User: The target is a DUF4157 domain-containing protein from Chitinophagaceae.

Target sequence: MKISIKERSLIAWIATLFLKQKKVAIVTCNIIHLWNTGKEEFLENKKWLQHELVHVLQYREHGCFKFMALYLWESLKKGYHRNKFEEEARLYENESALSSLVQVK

Starting nanobody, numbered sequentially: QGQLVESGGGLVQPGGSLRLSCADAGDGIDFDNAAWYRQAPGKERELVARIDNDGQTYYADFVKGRFTISRDNAKSTLYLQMNSLKPEDTAMYYCARLDIKGFIRIYWGQGTRVTVSA

The two are predicted to dock like this:
């Protein structure tokens, strides 16, 4: 499983406008896009890292574009906080084995 | 269901070898993303080796070429070949696998004891 991190990503910057957050990590397929946080800072934040790793795995299971559609539909139905994919990501924030089972490059 | 069982542990002299096995009592599991961990008394559990769905492997620095992780998908079994064993390798050894179908789950085995002493 190959996972990439992209700093100063335009996609993440655009997401800041919708999320109204200063620091953003957002996943597309196998890429974690960062804005206003560096790769080293992000990787040291294990809770945040494990949250985003769940999204990478969700992309892997469902397919890149299919997951985007599933995620958006879930958000329209239940909102961001109660989105089932976000609930799953929060469950694994404290699961230290997740980051050791998955290699980040 | 989904429970992993390790075997192959035991008492061995320094310099000896052991082969650990990990299998599921249920049907149709894979080890596409799987790993071996160990935990010595009074220490935190640590990664020993990892294998992914492409067959890429990773080994902790302390392994230094002595251990080999592998799998046999036809037998639904994960292995850890341990050579040139040292007293500091004494620990409970656990297998784990990552399942991403439907809901993400990590399955753990119960552990097998490895003791390396003269």
């Amino acid at each position: 499983m190959k996972i990439s991190i992209k700093e100063r990503s335009l996609i993440a910057w655009i997401a800041t406008l919708f999320l109204k957050q200063k620091k953003v990590a957002i996943v597309t397929c196998n890429i974690i896009h960062l804005w206003n946080t560096g790769k080293e800072e992000f990787l040291e934040n294990k809770k945040w890292l494990q949250h985003e790793l769940v999204h990478v795995l969700q992309y892997r299971e469902h397919g890149c574009f299919k997951f985007m559609a599933l995620y958006l539909w879930e958000s329209l139905k239940k909102g961001y906080h109660r989105n089932k994919f976000e609930e799953e990501a929060r469950l694994y924030e404290n699961e230290s084995a997740l980051s050791s089972l998955v290699q980040v490059k | 269901q989904g429970q992993l069982v390790e075997s192959g542990g035991g008492l061995v002299q320094p310099g000896g070898s052991l082969r650990l096995s990990c299998a599921d009592a249920g049907d149709g599991i894979d080890f596409d993303n799987a790993a071996w961990y160990r935990q010595a008394p009074g220490k935190e559990r640590e990664l020993v080796a990892r294998i992914d769905n492409d067959g890429q492997t990773y080994y902790a620095d302390f392994v230094k070429g002595r251990f080999t992780i592998s799998r046999d998908n036809a037998k639904s079994t994960l292995y850890l070949q341990m050579n040139s064993l040292k007293p500091e390798d004494t620990a409970m050894y656990y297998c784990a696998r990552l399942d991403i179908k439907g809901f993400i789950r990590i399955y753990w085995g119960q552990g097998t004891r490895v003791t390396v002493s003269a």

All structures and binding effects here come from a prediction model rather than laboratory tests.

Tell me if mutating the binder's glycine 102 to valine and isoleucine 106 to leucine compromises binding.

Expert: Yes, predicted binding is compromised. In the starting template's CDR3, the Gly102 backbone hydrogen-bonds to target Glu61, and Ile106 rests against target Glu95, Ala97 and Leu101. The variant has no reliable placement, so its contacts cannot show which mutation hurts.

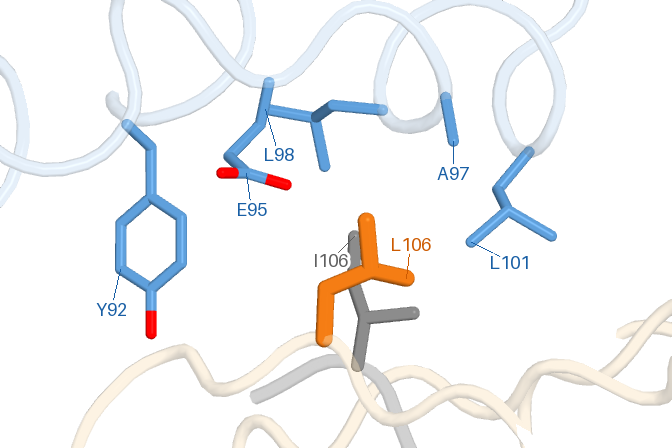
Isoleucine 106 to leucine, with the old side chain gray, the new one orange, and target residues including Glu95, Ala97 and Leu101 blue. These views use one predicted model apiece and draw its polar contacts as dashes; the discussion ignores those that don't recur across predictions.

User: What happens to affinity when aspartate 52 to serine and isoleucine 106 to valine are introduced?

Expert: Predicted affinity falls. The template's Asp52, in CDR2, hydrogen-bonds to the backbone of target Met1. Shorter side chains might loosen that bond or the packing at binder position 106, but the modelled complex is too uncertain to tell.

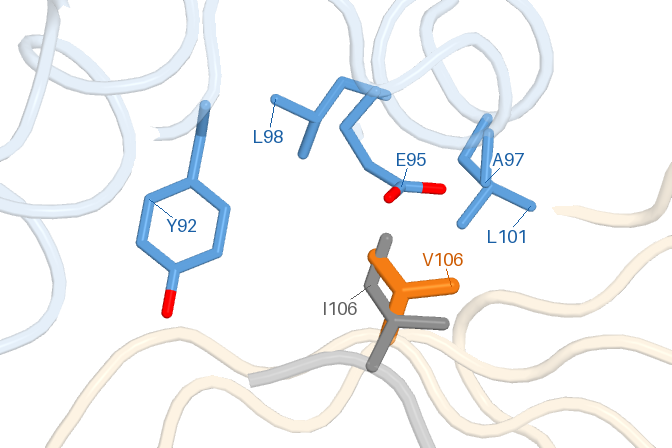
Isoleucine 106 to valine, near target Glu95, Ala97 and Leu101.

User: True or false: the variant with asparagine 53 to aspartate and isoleucine 100 to tyrosine binds less tightly than the template.

Expert: False; it is predicted to bind far more tightly. In CDR2, Asp53 keeps asparagine's hydrogen bond to the target's Met1 backbone and adds a salt bridge to target Arg60. In CDR3, Tyr100 covers target Leu57, Arg60 and Glu61, as isoleucine does, and also reaches Met1. Both the complementary charge and the broad ring plausibly help. This variant becomes the template.

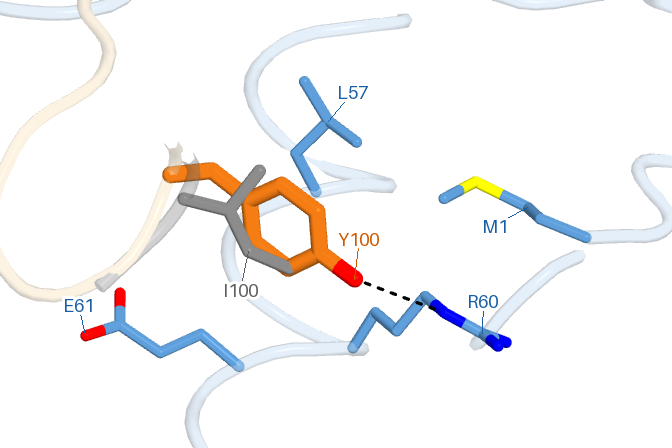
Isoleucine 100 to tyrosine, with target Met1, Leu57, Arg60 and Glu61.

User: Suppose glutamine 56 to aspartate and phenylalanine 103 to glycine are introduced. What happens to binding?

Expert: It is predicted to improve. Binder Gln56 has no stable partner, whereas Asp56 forms a salt bridge with target Lys105. Binder Phe103 lies against target Glu88, Leu91 and Tyr92, while glycine only grazes Glu61 and Glu88. The charge pair may outweigh the lost packing, or glycine may relax the loop. Both mutations join the template.

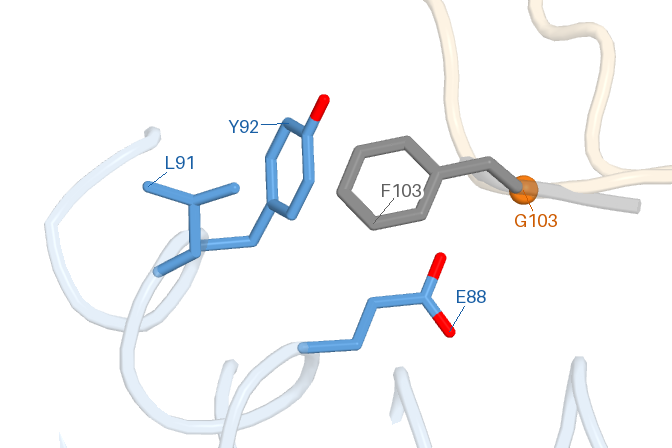
Phenylalanine 103 to glycine, beside target Glu88, Leu91 and Tyr92.

User: Before I put alanine 35 to methionine and glycine 103 to serine on the order sheet, does the pair hurt binding?

Expert: Yes, predicted binding suffers. Met35 in CDR1 presses against target Leu101, which alanine hardly reaches, and binder Ser103 only brushes target Glu88. Some contacts appear elsewhere, but the binder's Asp53 loses its hydrogen bond, and its Ile106 and Trp108 lose packing. The larger methionine may displace its neighbours.

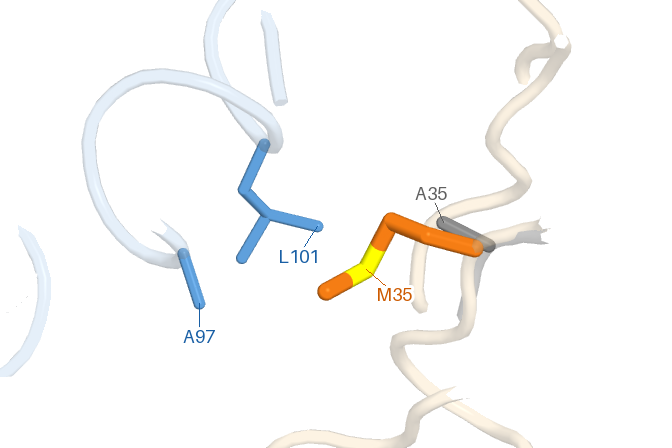
Alanine 35 to methionine, near target Ala97 and Leu101.

User: Tell me if aspartate 56 to alanine with isoleucine 104 to glycine compromises binding.

Expert: Yes, severely, in the prediction. The template's Ile104, in CDR3, nestles among target Val54, Leu57, Glu88 and Tyr92, and its backbone hydrogen-bonds to the last two. No dependable complex emerges, but glycine presumably empties this largely hydrophobic site, and alanine cannot form the salt bridge to target Lys105.

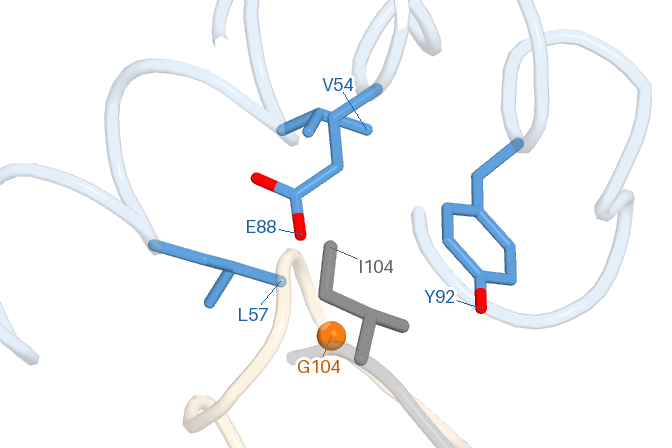
Isoleucine 104 to glycine, among target Val54, Leu57, Glu88 and Tyr92.

User: What happens to affinity with arginine 50 to glutamate and isoleucine 104 to phenylalanine?

Expert: Computed affinity falls sharply. The template's Arg50, in CDR2, lies along target Ser100, Leu101 and Gln103, hydrogen-bonding to Gln103 and the Ser100 backbone. Glutamate cannot donate those bonds, and phenylalanine may crowd the isoleucine's site. Both are inferences, since the variant's placement is uncertain.

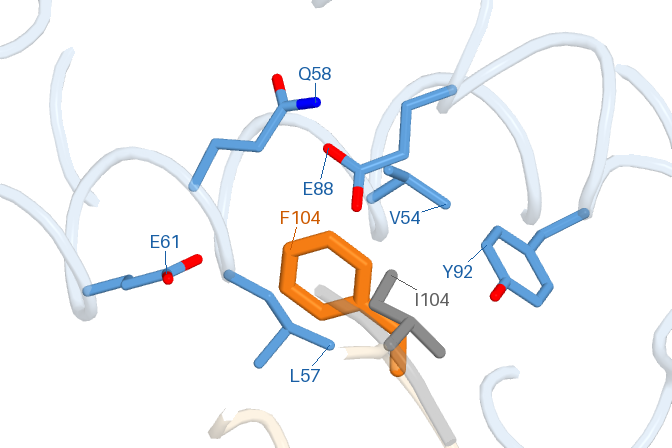
Isoleucine 104 to phenylalanine, with target Val54, Leu57, Glu88 and Tyr92.

User: True or false: the variant with arginine 50 to tyrosine and aspartate 52 to phenylalanine binds less tightly than the template.

Expert: True, it is predicted to bind far less tightly. Rings replace two charged side chains that hydrogen-bond to the target backbone at Ser100 and Met1. They probably suit those polar groups poorly, though there is no trustworthy arrangement to inspect.

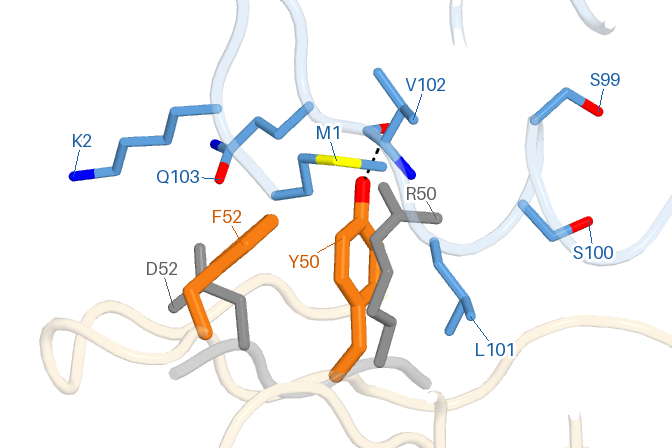
Arginine 50 to tyrosine and aspartate 52 to phenylalanine, near target Met1, Ser100, Leu101 and Gln103.

User: Suppose the binder takes asparagine 33 to phenylalanine and aspartate 53 to glutamate. How does binding respond?

Expert: Little change is expected. In CDR1, Asn33 skims target Met1 and Leu101, while Phe33 sits against Met1 and Val102. Binder Glu53 keeps the salt bridge to target Arg60 but loses the hydrogen bond to Met1. Gains and losses may cancel, and the template stays.

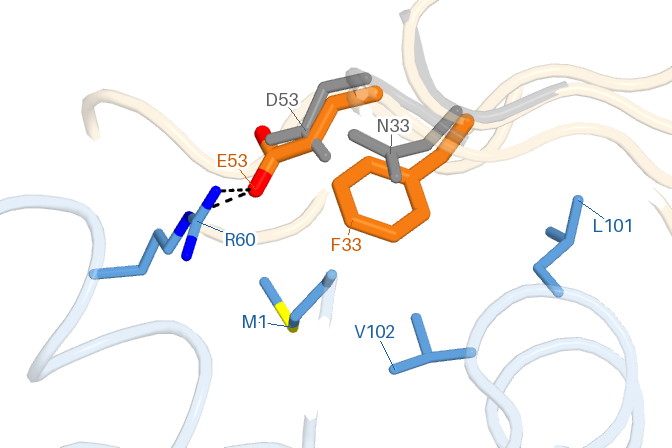
Aspartate 53 to glutamate and asparagine 33 to phenylalanine, with target Met1, Arg60, Leu101 and Val102.

User: Before I order tyrosine 100 to histidine with isoleucine 106 to tyrosine, do they hurt binding?

Expert: Yes, modelled binding suffers badly. The template's Tyr100 covers target Leu57, Arg60 and Glu61 and hydrogen-bonds to Arg60. Histidine offers less surface, while binder Tyr106 may be too bulky beside target Ala97 and Leu101. The model cannot place this variant reliably, leaving the cause open.

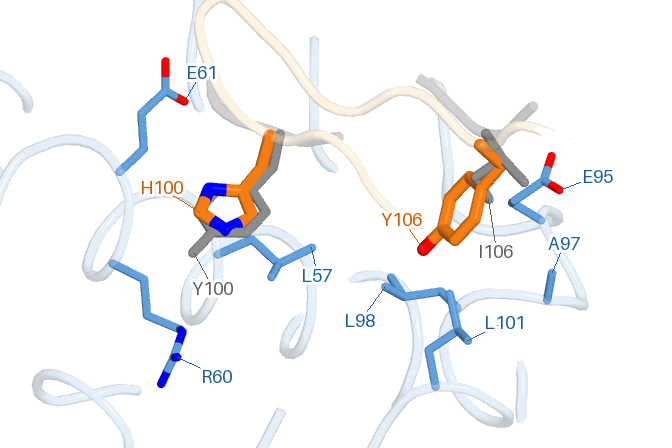
Isoleucine 106 to tyrosine and tyrosine 100 to histidine, near target Leu57, Arg60, Ala97 and Leu101.

User: Tell me if alanine 34 to valine with isoleucine 104 to leucine compromises binding.

Expert: Yes, predicted binding is much weaker. Ala34 in CDR1 only grazes target Leu101. Valine adds bulk there, and leucine's different branching may fit less well between target Val54 and Tyr92. Without a credible complex, neither can be singled out.

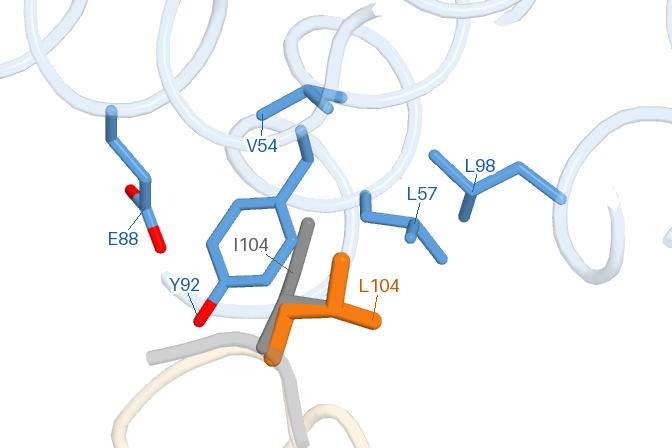
Isoleucine 104 to leucine, among target Val54, Leu57, Glu88, Tyr92 and Leu98.

User: What happens to affinity when arginine 50 to histidine and glycine 103 to aspartate go in?

Expert: Predicted affinity drops steeply. The new contacts are unresolved, but histidine probably lacks arginine's reach toward target Ser100 and Gln103. Aspartate may also be repelled by target Glu61 and Glu88, both close to the template's Gly103.

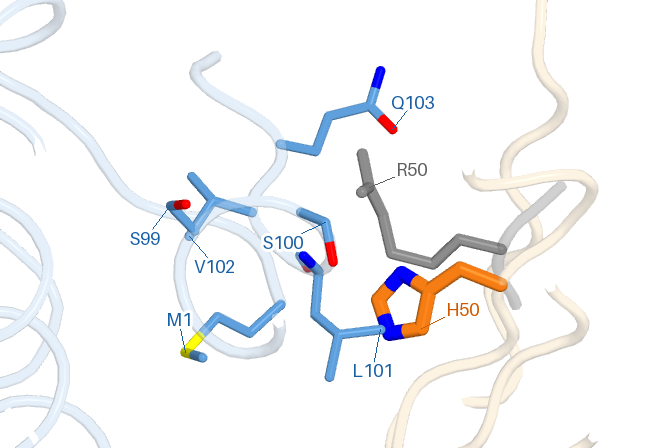
Arginine 50 to histidine, beside target Ser100, Leu101 and Gln103.

User: True or false: the variant with threonine 57 to isoleucine and tyrosine 58 to aspartate binds less tightly than the template.

Expert: False; it is modelled to bind more tightly. In CDR2, position 57 has no lasting target contact either way, and Asp58 leans on target Gln103 as tyrosine does, so direct contacts do not explain the gain. The loop may shift, since binder Asp54 gains a salt bridge to target Arg60 and binder Arg50 moves its hydrogen bond from the target's Ser100 backbone to that of Leu101. This variant becomes the template.

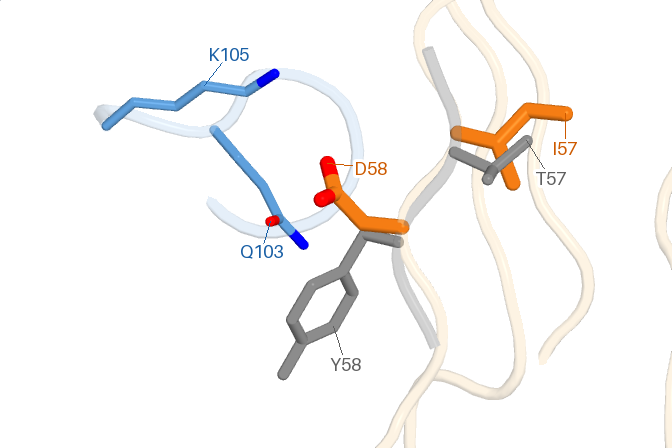
Tyrosine 58 to aspartate and threonine 57 to isoleucine, near target Gln103 and Lys105.

User: Suppose aspartate 53 to proline and arginine 105 to serine are introduced. What happens to binding?

Expert: It is expected to weaken greatly. Binder Pro53 loses the salt bridge to target Arg60, and neighbouring Asp54 loses its own too. Binder position 105 only brushes target Tyr92 with either side chain, so the lost charge pairing is the likelier cause.

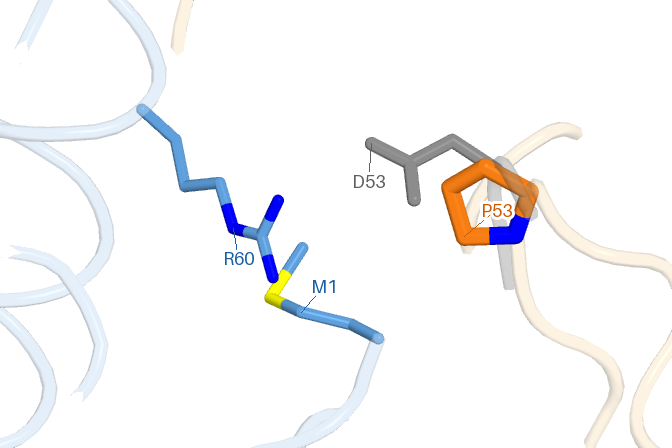
Aspartate 53 to proline, with target Met1 and Arg60.

User: Before aspartate 58 to serine and leucine 98 to valine go on the order sheet, do they hurt binding?

Expert: Yes, predicted binding suffers heavily. Binder Ser58 lets go of target Gln103. In CDR3, Leu98 meets target Leu57, whereas the shorter valine meets target Ala97 and Leu101, and binder Ile106 loses its contact with Leu101. This suggests a less favorable seating, which either mutation could cause.

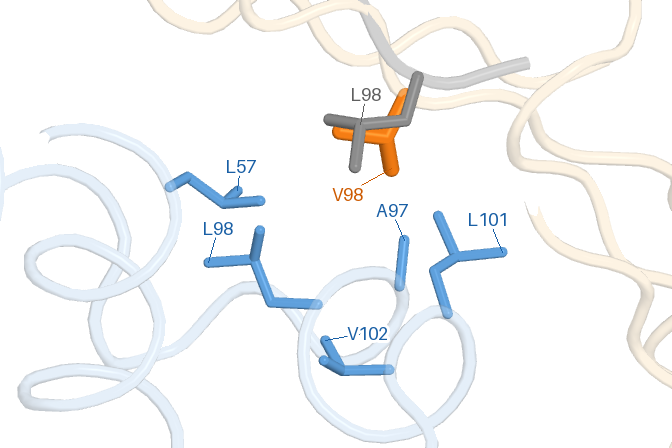
Binder leucine 98 to valine, near target Leu57, Ala97 and Leu101.

User: Tell me if aspartate 58 to proline with isoleucine 104 to leucine compromises binding.

Expert: Yes, computed binding is far weaker. Binder Pro58 scarcely reaches target Gln103. Binder Leu104 keeps both backbone hydrogen bonds and most of the packing, but trades packing against target Glu88 for target Leu98. These modest changes do not fully explain the loss; proline may strain the backbone, or leucine may fit less snugly.

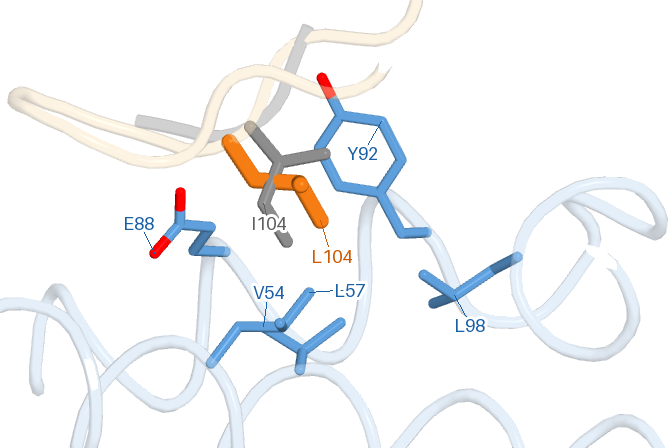
Isoleucine 104 to leucine, with target Val54, Leu57, Glu88, Tyr92 and Leu98.

User: Which variant is best overall, and what does this target want from a binder?

Expert: The best combines asparagine 53 to aspartate, glutamine 56 to aspartate, threonine 57 to isoleucine, tyrosine 58 to aspartate, isoleucine 100 to tyrosine and phenylalanine 103 to glycine. It is predicted to bind far better than the start, with a confidently modelled interface.

Its sequence: QGQLVESGGGLVQPGGSLRLSCADAGDGIDFDNAAWYRQAPGKERELVARIDDDGDIDYADFVKGRFTISRDNAKSTLYLQMNSLKPEDTAMYYCARLDYKGGIRIYWGQGTRVTVSA

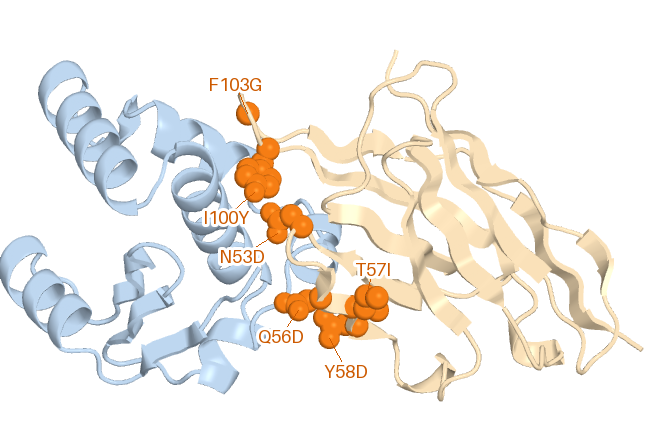
The final complex, with the target pale blue, the binder pale orange and side chains that differ from the start as orange spheres.

The predictions favor a CDR3 that lays hydrophobic side chains on the target's helices. Binder Ile104 sits among target Val54, Leu57, Glu88 and Tyr92, binder Leu98 and Tyr100 cover target Leu57, and binder Ile106 meets target Glu95 and Leu101. Backbone hydrogen bonds from binder Gly102 and Ile104 secure the loop, while framework Tyr37 and Leu47 contact target Ser100, and framework Trp108 contacts target Ala97.

In CDR2, they favor charged side chains: Arg50 and Asp52 bonding to the target backbone, acids at 53 and 54 facing target Arg60, and Asp58 against target Gln103. The salt bridge from binder Asp56 is absent from the final model, so its role is less certain.

Because mutations come in pairs, individual blame is tentative. Still, the predictions argue against replacing the binder's Arg50, Ile104 or Ile106, even with similar residues, against shortening its Leu98 or removing its Asp52, and against proline at its positions 53 or 58.